Substitutions in a minibinder against ribosomal protein bL9

The target is large ribosomal subunit protein bL9 from Acetivibrio thermocellus: MKVILKEDVKGLGKKESLVEVSDGYARNFLIPKGLAVEATAANINIMQTKKEAEKNRKERELAQAKELAEKLKGIVVTLKAKAGENGKLFGSMTSKDVSDYLKKQHNLDIDKKKISLPESMKSLGTYEAEVKLYPGVSAKLTVKIEQE

The starting binder is a helical protein of 93 residues: SLSHFSRSELTEMLAIAYRTEDAVFKELVAILDKAEAEGDEEMAEETYLTMVFMNRVFMAMFKAIFRGLGIPVYQESEEKMEALIEEHDRENQ

Co-folded model of the target and the binder:
């Protein structure tokens, strides 16, 4: 019997794949448990349409991430902070601070969880943060910390 | 191959294989349902993997018996299915 998987089945196949299985496995387990449907012409067409829609969504998300990476490429985020006589910051700079300044200064909405700051960001100076925008797409962000 | 058996012998083998398959999967489903209800995750996983293994065993058995009977197989669907499975398996490796 040919079936379309509705969920990942370890050792058998991925969600939305067409697999051939024994009739008893399908009729006693896969179909009653909602893990598969019979591969009718209608169900194969639904599967293929859903796969194409998901592929198109992923392509749009990748393109948006690449566009955002280009926008970040030429940007310097300038943070004002209080520092001592040796240039050492009184407080810590966080990914939230960088995210907030990116929105304020450049109108870019970037999740603080996607921003990785270097451990050396404890003094005035210029630093390079990494922004992970999408699997396989990241950008380097110049962060400048200046005396308030 | 099973081509040395008569059509009568192969038909009897097919009937036995279907009854055996039905009984085996019904028992495995009962074991799985009990393991899930009791929260026995190890037994549930083992039973789940046993079902996948037994699926392969019964597919091989039925394929051999049908070949011996000279019953046509689904060549177009089989080739398309193998291509789809191979593509997905490659992505998972």
């Amino acid at each position: 019997m040919k079936v379309i998987l509705k969920e990942d089945v370890k050792g058998l196949g991925k969600k939305e794949s067409l697999v051939e299985v024994s009739d008893g496995y399908a009729r006693n387990f896969l179909i009653p448990k909602g893990l598969a449907v019979e591969a009718t012409a209608a169900n194969i067409n639904i599967m293929q349409t859903k796969k194409e829609a998901e592929k198109n969504r992923k392509e749009r998300e990748l393109a948006q991430a690449k566009e955002l990476a280009e926008k970040l490429k030429g940007i310097v985020v300038t943070l004002k902070a209080k520092a001592g006589e040796n240039g050492k910051l009184f407080g810590s700079m966080t990914s939230k601070d960088v995210s907030d300044y990116l929105k304020k200064q450049h109108n870019l909405d970037i999740d603080k969880k996607k921003i990785s700051l270097p451990e050396s960001m404890k003094s005035l100076g210029t630093y390079e943060a990494e922004v992970k925008l999408y699997p396989g797409v990241s950008a380097k962000l110049t962060v400048k910390i200046e005396q308030e | 191959s099973l081509s040395h058996f008569s059509r009568s012998e192969l038909t009897e083998m097919l009937a036995i294989a279907y009854r055996t398959e039905d009984a085996v999967f019904k028992e495995l489903v009962a074991i799985l349902d009990k393991a899930e209800a009791e929260g026995d995750e190890e037994m549930a996983e083992e039973t789940y993997l046993t079902m996948v293994f037994m699926n392969r065993v019964f597919m091989a058995m039925f394929k051999a018996i049908f070949r011996g009977l000279g019953i046509p197989v689904y060549q177009e669907s089989e080739e398309k299915m193998e291509a789809l499975i191979e593509e997905h398996d490659r992505e998972n490796q």

The site centers on a target helix that presents D23, G24, Y25, R27, N28, F29 and K33. Nearby lie strand residues M1, E20 and V21 and loop residues K10, G11, L12 and S22. The binder meets this surface mainly with its first two helices. Every structure and binding outcome here comes from computation, not experiment. Each mutant is made from and compared with the current lead, initially the starting binder.

1. What does M59L do, given that this helix 2 methionine lies against target E20, V21 and S22? Predicted binding is essentially unchanged, so the starting binder stays. Leucine still covers E20 and V21 but loses S22, while binder D22 and K63 gain salt bridges to target R27 and E20, respectively. A shorter hydrophobic side chain seems adequate here.

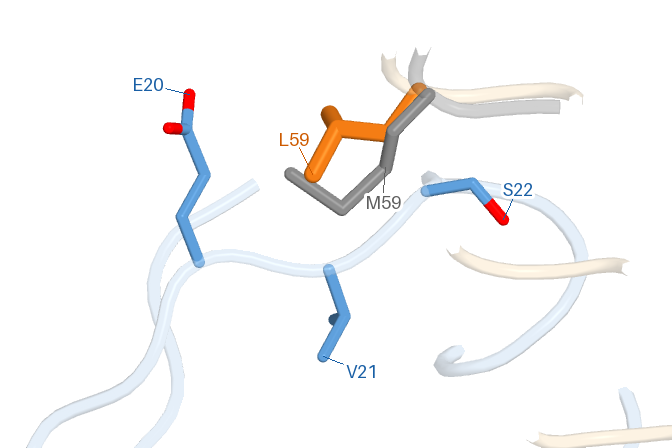
M59L is shown with the old side chain in gray, the new one in orange, and target E20, V21 and S22 in blue. Only one of the repeated predictions is pictured each time, with dashes for its possible hydrogen bonds; a bond that most other predictions lack is treated as absent in the text.

2. Binder K26 in helix 1 rests on target N28, and binder K80 in helix 3 has no lasting target contact. How does K26Y+K80S fare? It is predicted to weaken binding, though with some doubt, and is dropped. Neither new residue settles against the target. Losing the N28 contact might contribute, but mutant 1 loses it without penalty, and the two substitutions cannot be separated.

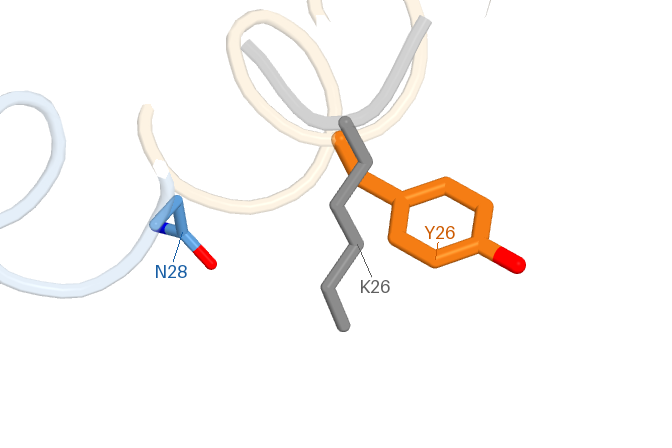
K26Y is shown beside target N28.

3. Binder E21 hydrogen-bonds to target S22 and the G24 backbone, and binder M51 lies on target Y25 and F29. Binder N55 touches target V21 and Y25 and bonds to both the side chain and backbone of S22. What follows from E21D+M51L+N55S? Expected affinity holds level, and the mutant is set aside. Aspartate keeps the hydrogen bonds, leucine meets the same rings, and serine retains Y25 and the S22 backbone. These shorter residues apparently preserve enough of the original chemistry.

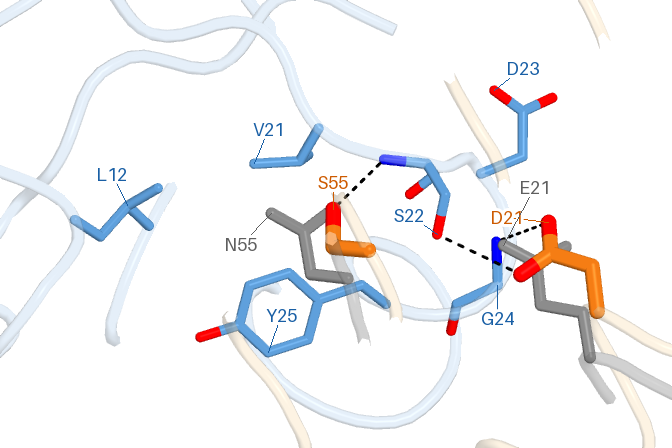
E21D and N55S appear with target V21, S22, G24 and Y25.

4. What about F25M+M51L+N55S, which repeats the substitutions facing target Y25 and also replaces a helix 1 phenylalanine lying across target G24, Y25 and N28? The predicted effect is probably negative, so the current lead stands. Methionine reaches the same residues as the ring, leucine keeps its aromatic partners, and serine bonds to S22 but loses target V21, as in mutant 3. The contacts offer no clear explanation.

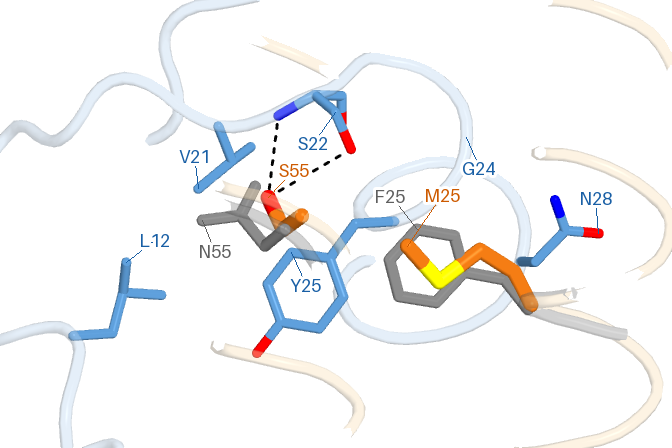
F25M and N55S appear with target S22, G24, Y25 and N28.

5. Binder N55 and M59 both meet target V21 and S22, whereas binder E78 in helix 3 has no regular partner. Where does N55S+M59L+E78T land? It is predicted to strengthen binding and becomes the current lead. Serine keeps the S22 hydrogen bonds, leucine covers target E20 through S22, and threonine adds a hydrogen bond to target D23. The salt bridges seen in mutant 1 also appear. A neutral hydroxyl plausibly suits the acidic D23 better than a carboxylate does, although no substitution can take sole credit.

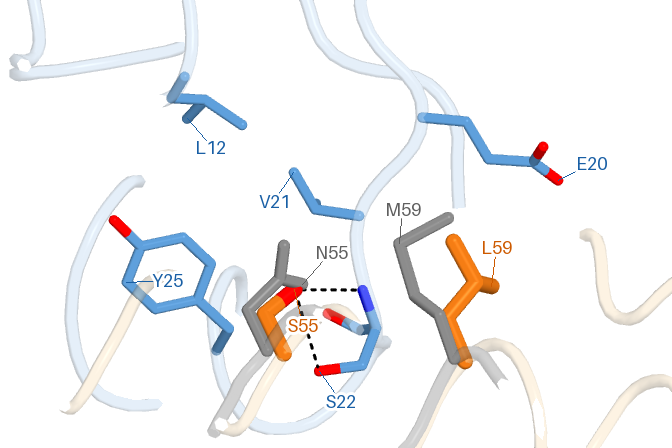
N55S and M59L are drawn with target E20, V21, S22 and Y25.

6. In this lead, binder D33 forms a salt bridge with target K33, and binder M81 has no consistent contact. What happens with D33Y+M81Y? Predicted affinity scarcely moves, and neither substitution is kept. The binder shifts position, with its Y33 only grazing K33 and its Y81 lying on target M1 and K2 and hydrogen-bonding to target E38. Binder E36 takes over the bridge to K33, so gains and losses may cancel.

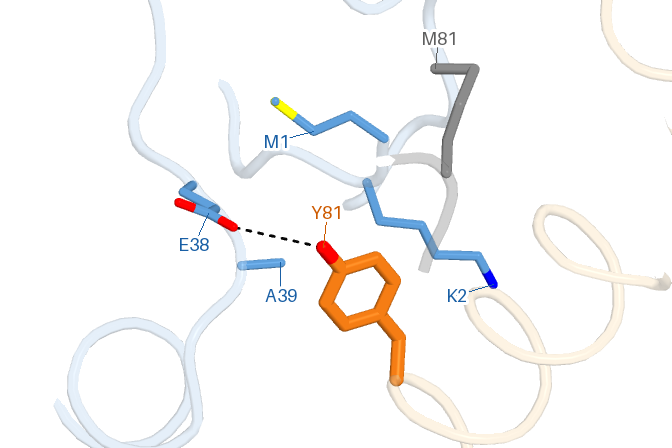
M81Y is shown near target M1, K2 and E38, with the old binder laid onto the new pose.

7. How does the current lead respond to F25M+M51L, where the phenylalanine covers target G24, Y25 and N28 and the methionine covers target Y25 and F29? The predicted effect is neutral, and the pair is not carried forward. Both replacements keep their partners, suggesting that either can supply the necessary hydrophobic surface. Elsewhere, binder Y18 bonds to target R27, binder E21 bonds to the target Y25 backbone, and binder K26 returns to N28, while binder L49 leaves target K10.

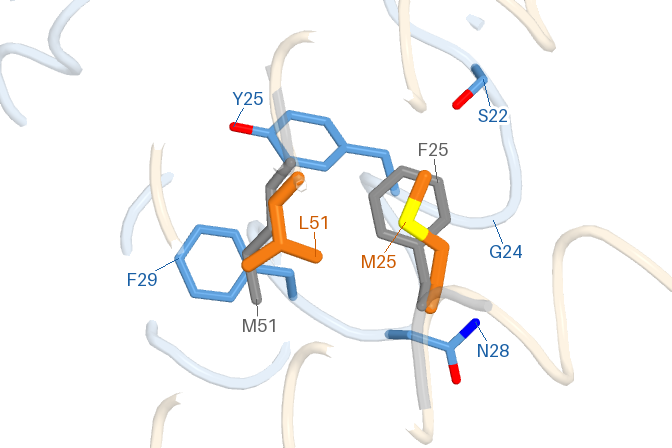
F25M and M51L are shown against target G24, Y25, N28 and F29.

8. Binder F62 in helix 2 makes no sustained contact, while binder F25 still covers target G24, Y25 and N28. What comes of F25M+F62Y? This mutant is expected to enhance affinity and becomes the current lead. Methionine preserves the packing, and tyrosine just brushes target S22 and D23, a polar patch that may suit its hydroxyl. Binder Y18, E21 and K26 gain the same contacts as in the neutral mutant 7, so those alone do not explain the result, and neither substitution is tested by itself.

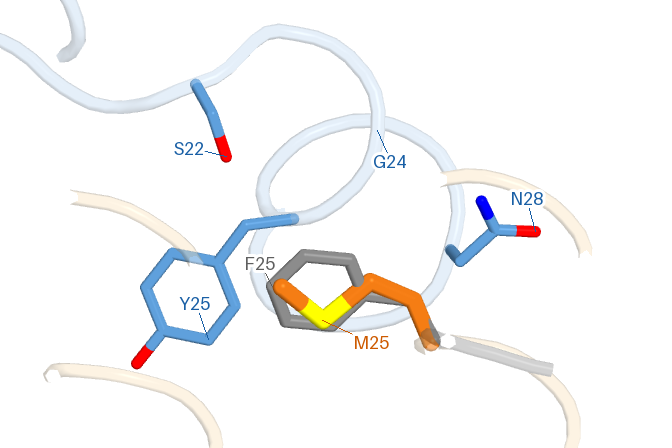
F25M is drawn with target S22, G24, Y25 and N28.

9. Binder R19 has no stable partner, and binder D22 pairs with target R27 and hydrogen-bonds to target N28. Binder E76, in a loop, bonds to the target M1 backbone but sits near the like charges of target E20 and D23. What is the net effect of R19I+D22S+E76L? Little change in binding is predicted, and the current lead remains. Neither isoleucine nor leucine engages the target, and serine only skims N28. Relief of charge repulsion may offset the lost polar bonds.

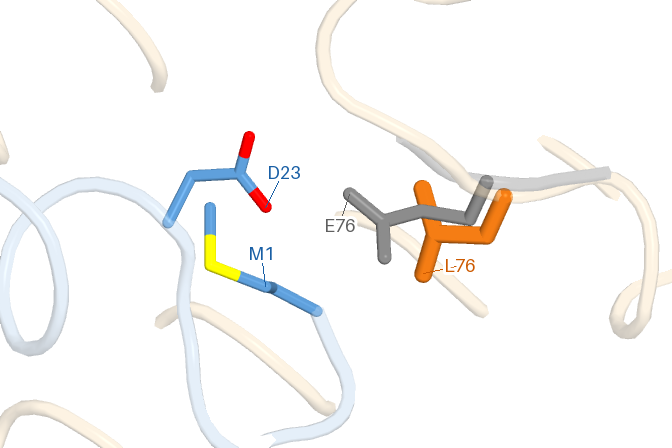
E76L appears near target M1 and D23.

10. What does Y48V do to a design in which this helix 2 tyrosine leans on target V9 and F29? It is expected to help slightly, and the mutant becomes the current lead. Valine gives up both contacts and hardly reaches target K10, but binder E45 now lies against K10 and binder V52 against target G11. The smaller side chain may let the helix settle closer to that loop.

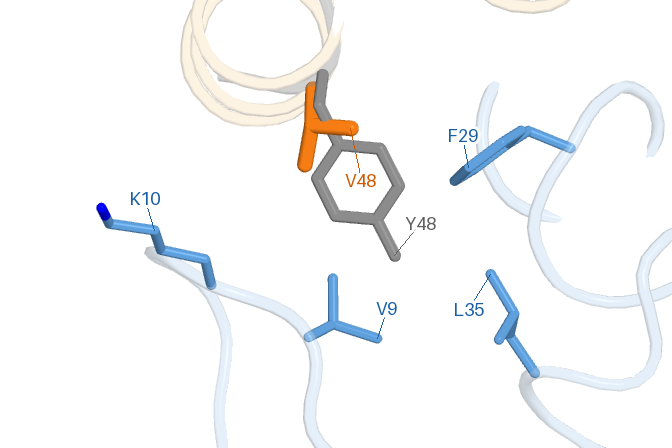
Y48V is shown among target V9, K10, F29 and L35.

11. Binder E21 now bonds to target S22 and the backbone of G24 and Y25, and binder M51 still rests on target Y25 and F29. Does E21D+M51L alter the picture? Modelled affinity stays about the same, so the pair is left behind. Aspartate holds S22 and the G24 backbone but loses the Y25 bond, while leucine keeps both rings. As in mutant 3, conserving charge and hydrophobicity appears sufficient.

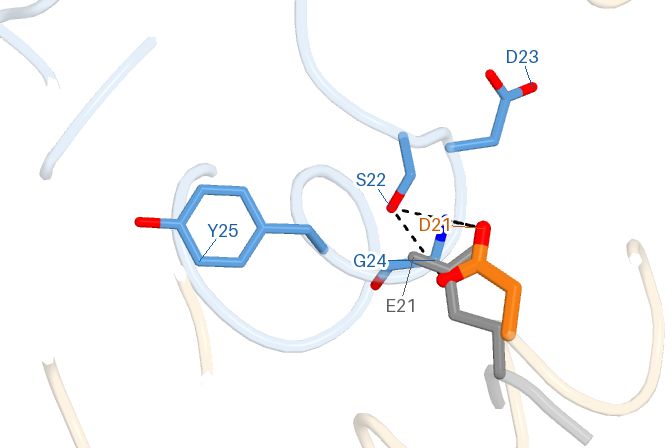
E21D is drawn with target S22, D23, G24 and Y25.

12. And E21D alone, replacing the glutamate that reaches target S22, G24 and Y25? No appreciable difference in binding is expected, and glutamate stays. Aspartate bonds to S22 and the backbone of target D23 and G24. Backbone NH groups at the start of a helix welcome a carboxylate, which probably explains why either length serves.

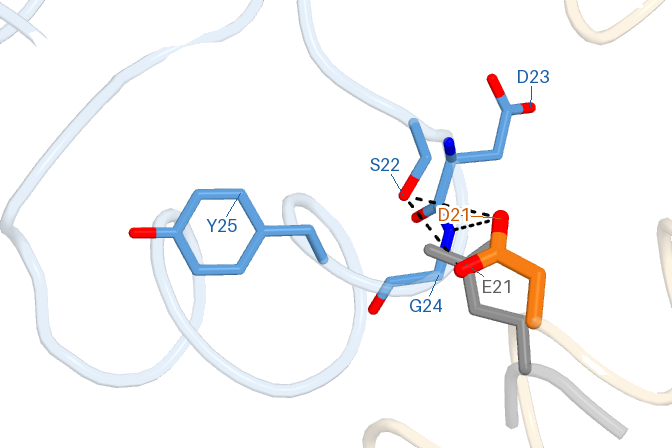
E21D is shown beside the target stretch from S22 to Y25.

13. What does M51L do by itself, where the helix 2 methionine meets target Y25 and F29? It is predicted neither to help nor to hurt, and is not adopted. Leucine contacts both rings, as it does in every mutant carrying it. This aromatic patch seems content with either aliphatic side chain.

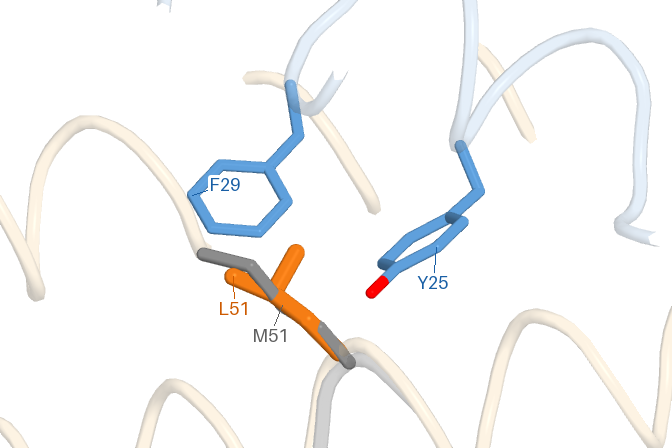
M51L appears against target Y25 and F29.

14. Binder L59 lies along target E20, V21 and S22, so how does the larger ring of L59Y fare? Computed binding is comparable, and the current lead keeps its leucine. Tyrosine covers the same residues and adds a hydrogen bond to E20, but binder K63 loses its salt bridge to that glutamate. One polar interaction may simply replace another.

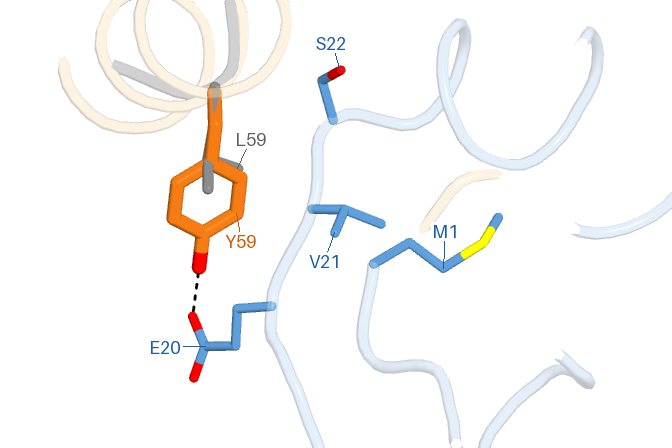
L59Y is drawn with target M1, E20, V21 and S22.

15. Binder F58 in helix 2 makes only glancing contact with target S22. What should we expect from F58Q? The predicted effect is negligible, and phenylalanine is retained. Glutamine touches S22 just as lightly, suggesting that neither side chain contributes much directly to the interface.

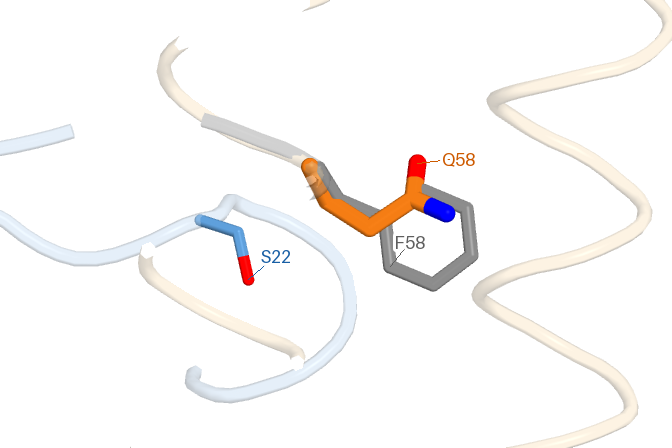
F58Q is shown near target S22.

The best design overall is mutant 10, which carries F25M+Y48V+N55S+M59L+F62Y+E78T and is predicted to bind far better than the starting binder.

Its sequence is: SLSHFSRSELTEMLAIAYRTEDAVMKELVAILDKAEAEGDEEMAEETVLTMVFMSRVFLAMYKAIFRGLGIPVYQESTEKMEALIEEHDRENQ

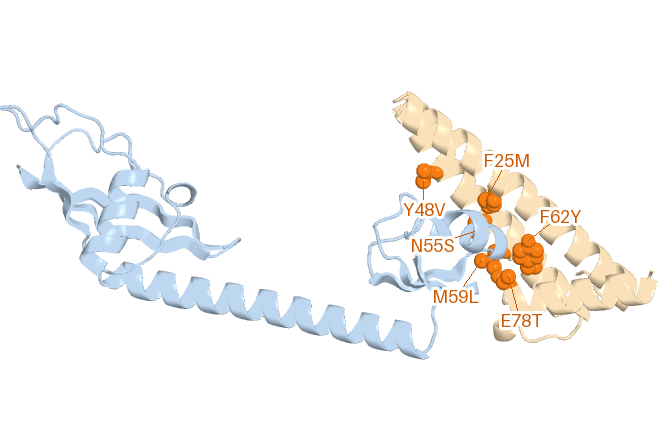
The final complex shows the target in pale blue and the binder in pale orange, with side chains that differ from the start as orange spheres.

What, then, does this target want? The predictions favor hydrophobic cover over target G24, Y25 and F29, supplied by binder M25, V29, L32 and M51, with leucine serving equally at 51. Along target E20 to S22, binder position 59 accepts methionine, leucine or tyrosine. Beside the target's K10 loop, valine is slightly preferred to a bulky tyrosine at binder position 48.

Around this patch, the favored design matches polar groups. It offers a carboxylate of either length at position 21 to the start of the target helix, and a small hydrogen-bonding residue at 55 to target S22. Binder D22, D33, E45 and K63 pair with target R27, K33, K10 and E20, respectively, although mutants lacking individual bridges can hold level. Binder T78 offers a hydroxyl to target D23, and binder Y62 lies nearby.

The clearest predicted gains belong to N55S+M59L+E78T and F25M+F62Y, which are best kept as sets. The combinations to avoid, tentatively, are K26Y+K80S and F25M+M51L+N55S on the starting binder. Since F25M and N55S also appear in the best design, the predictions favor judging each substitution together with the others that accompany it.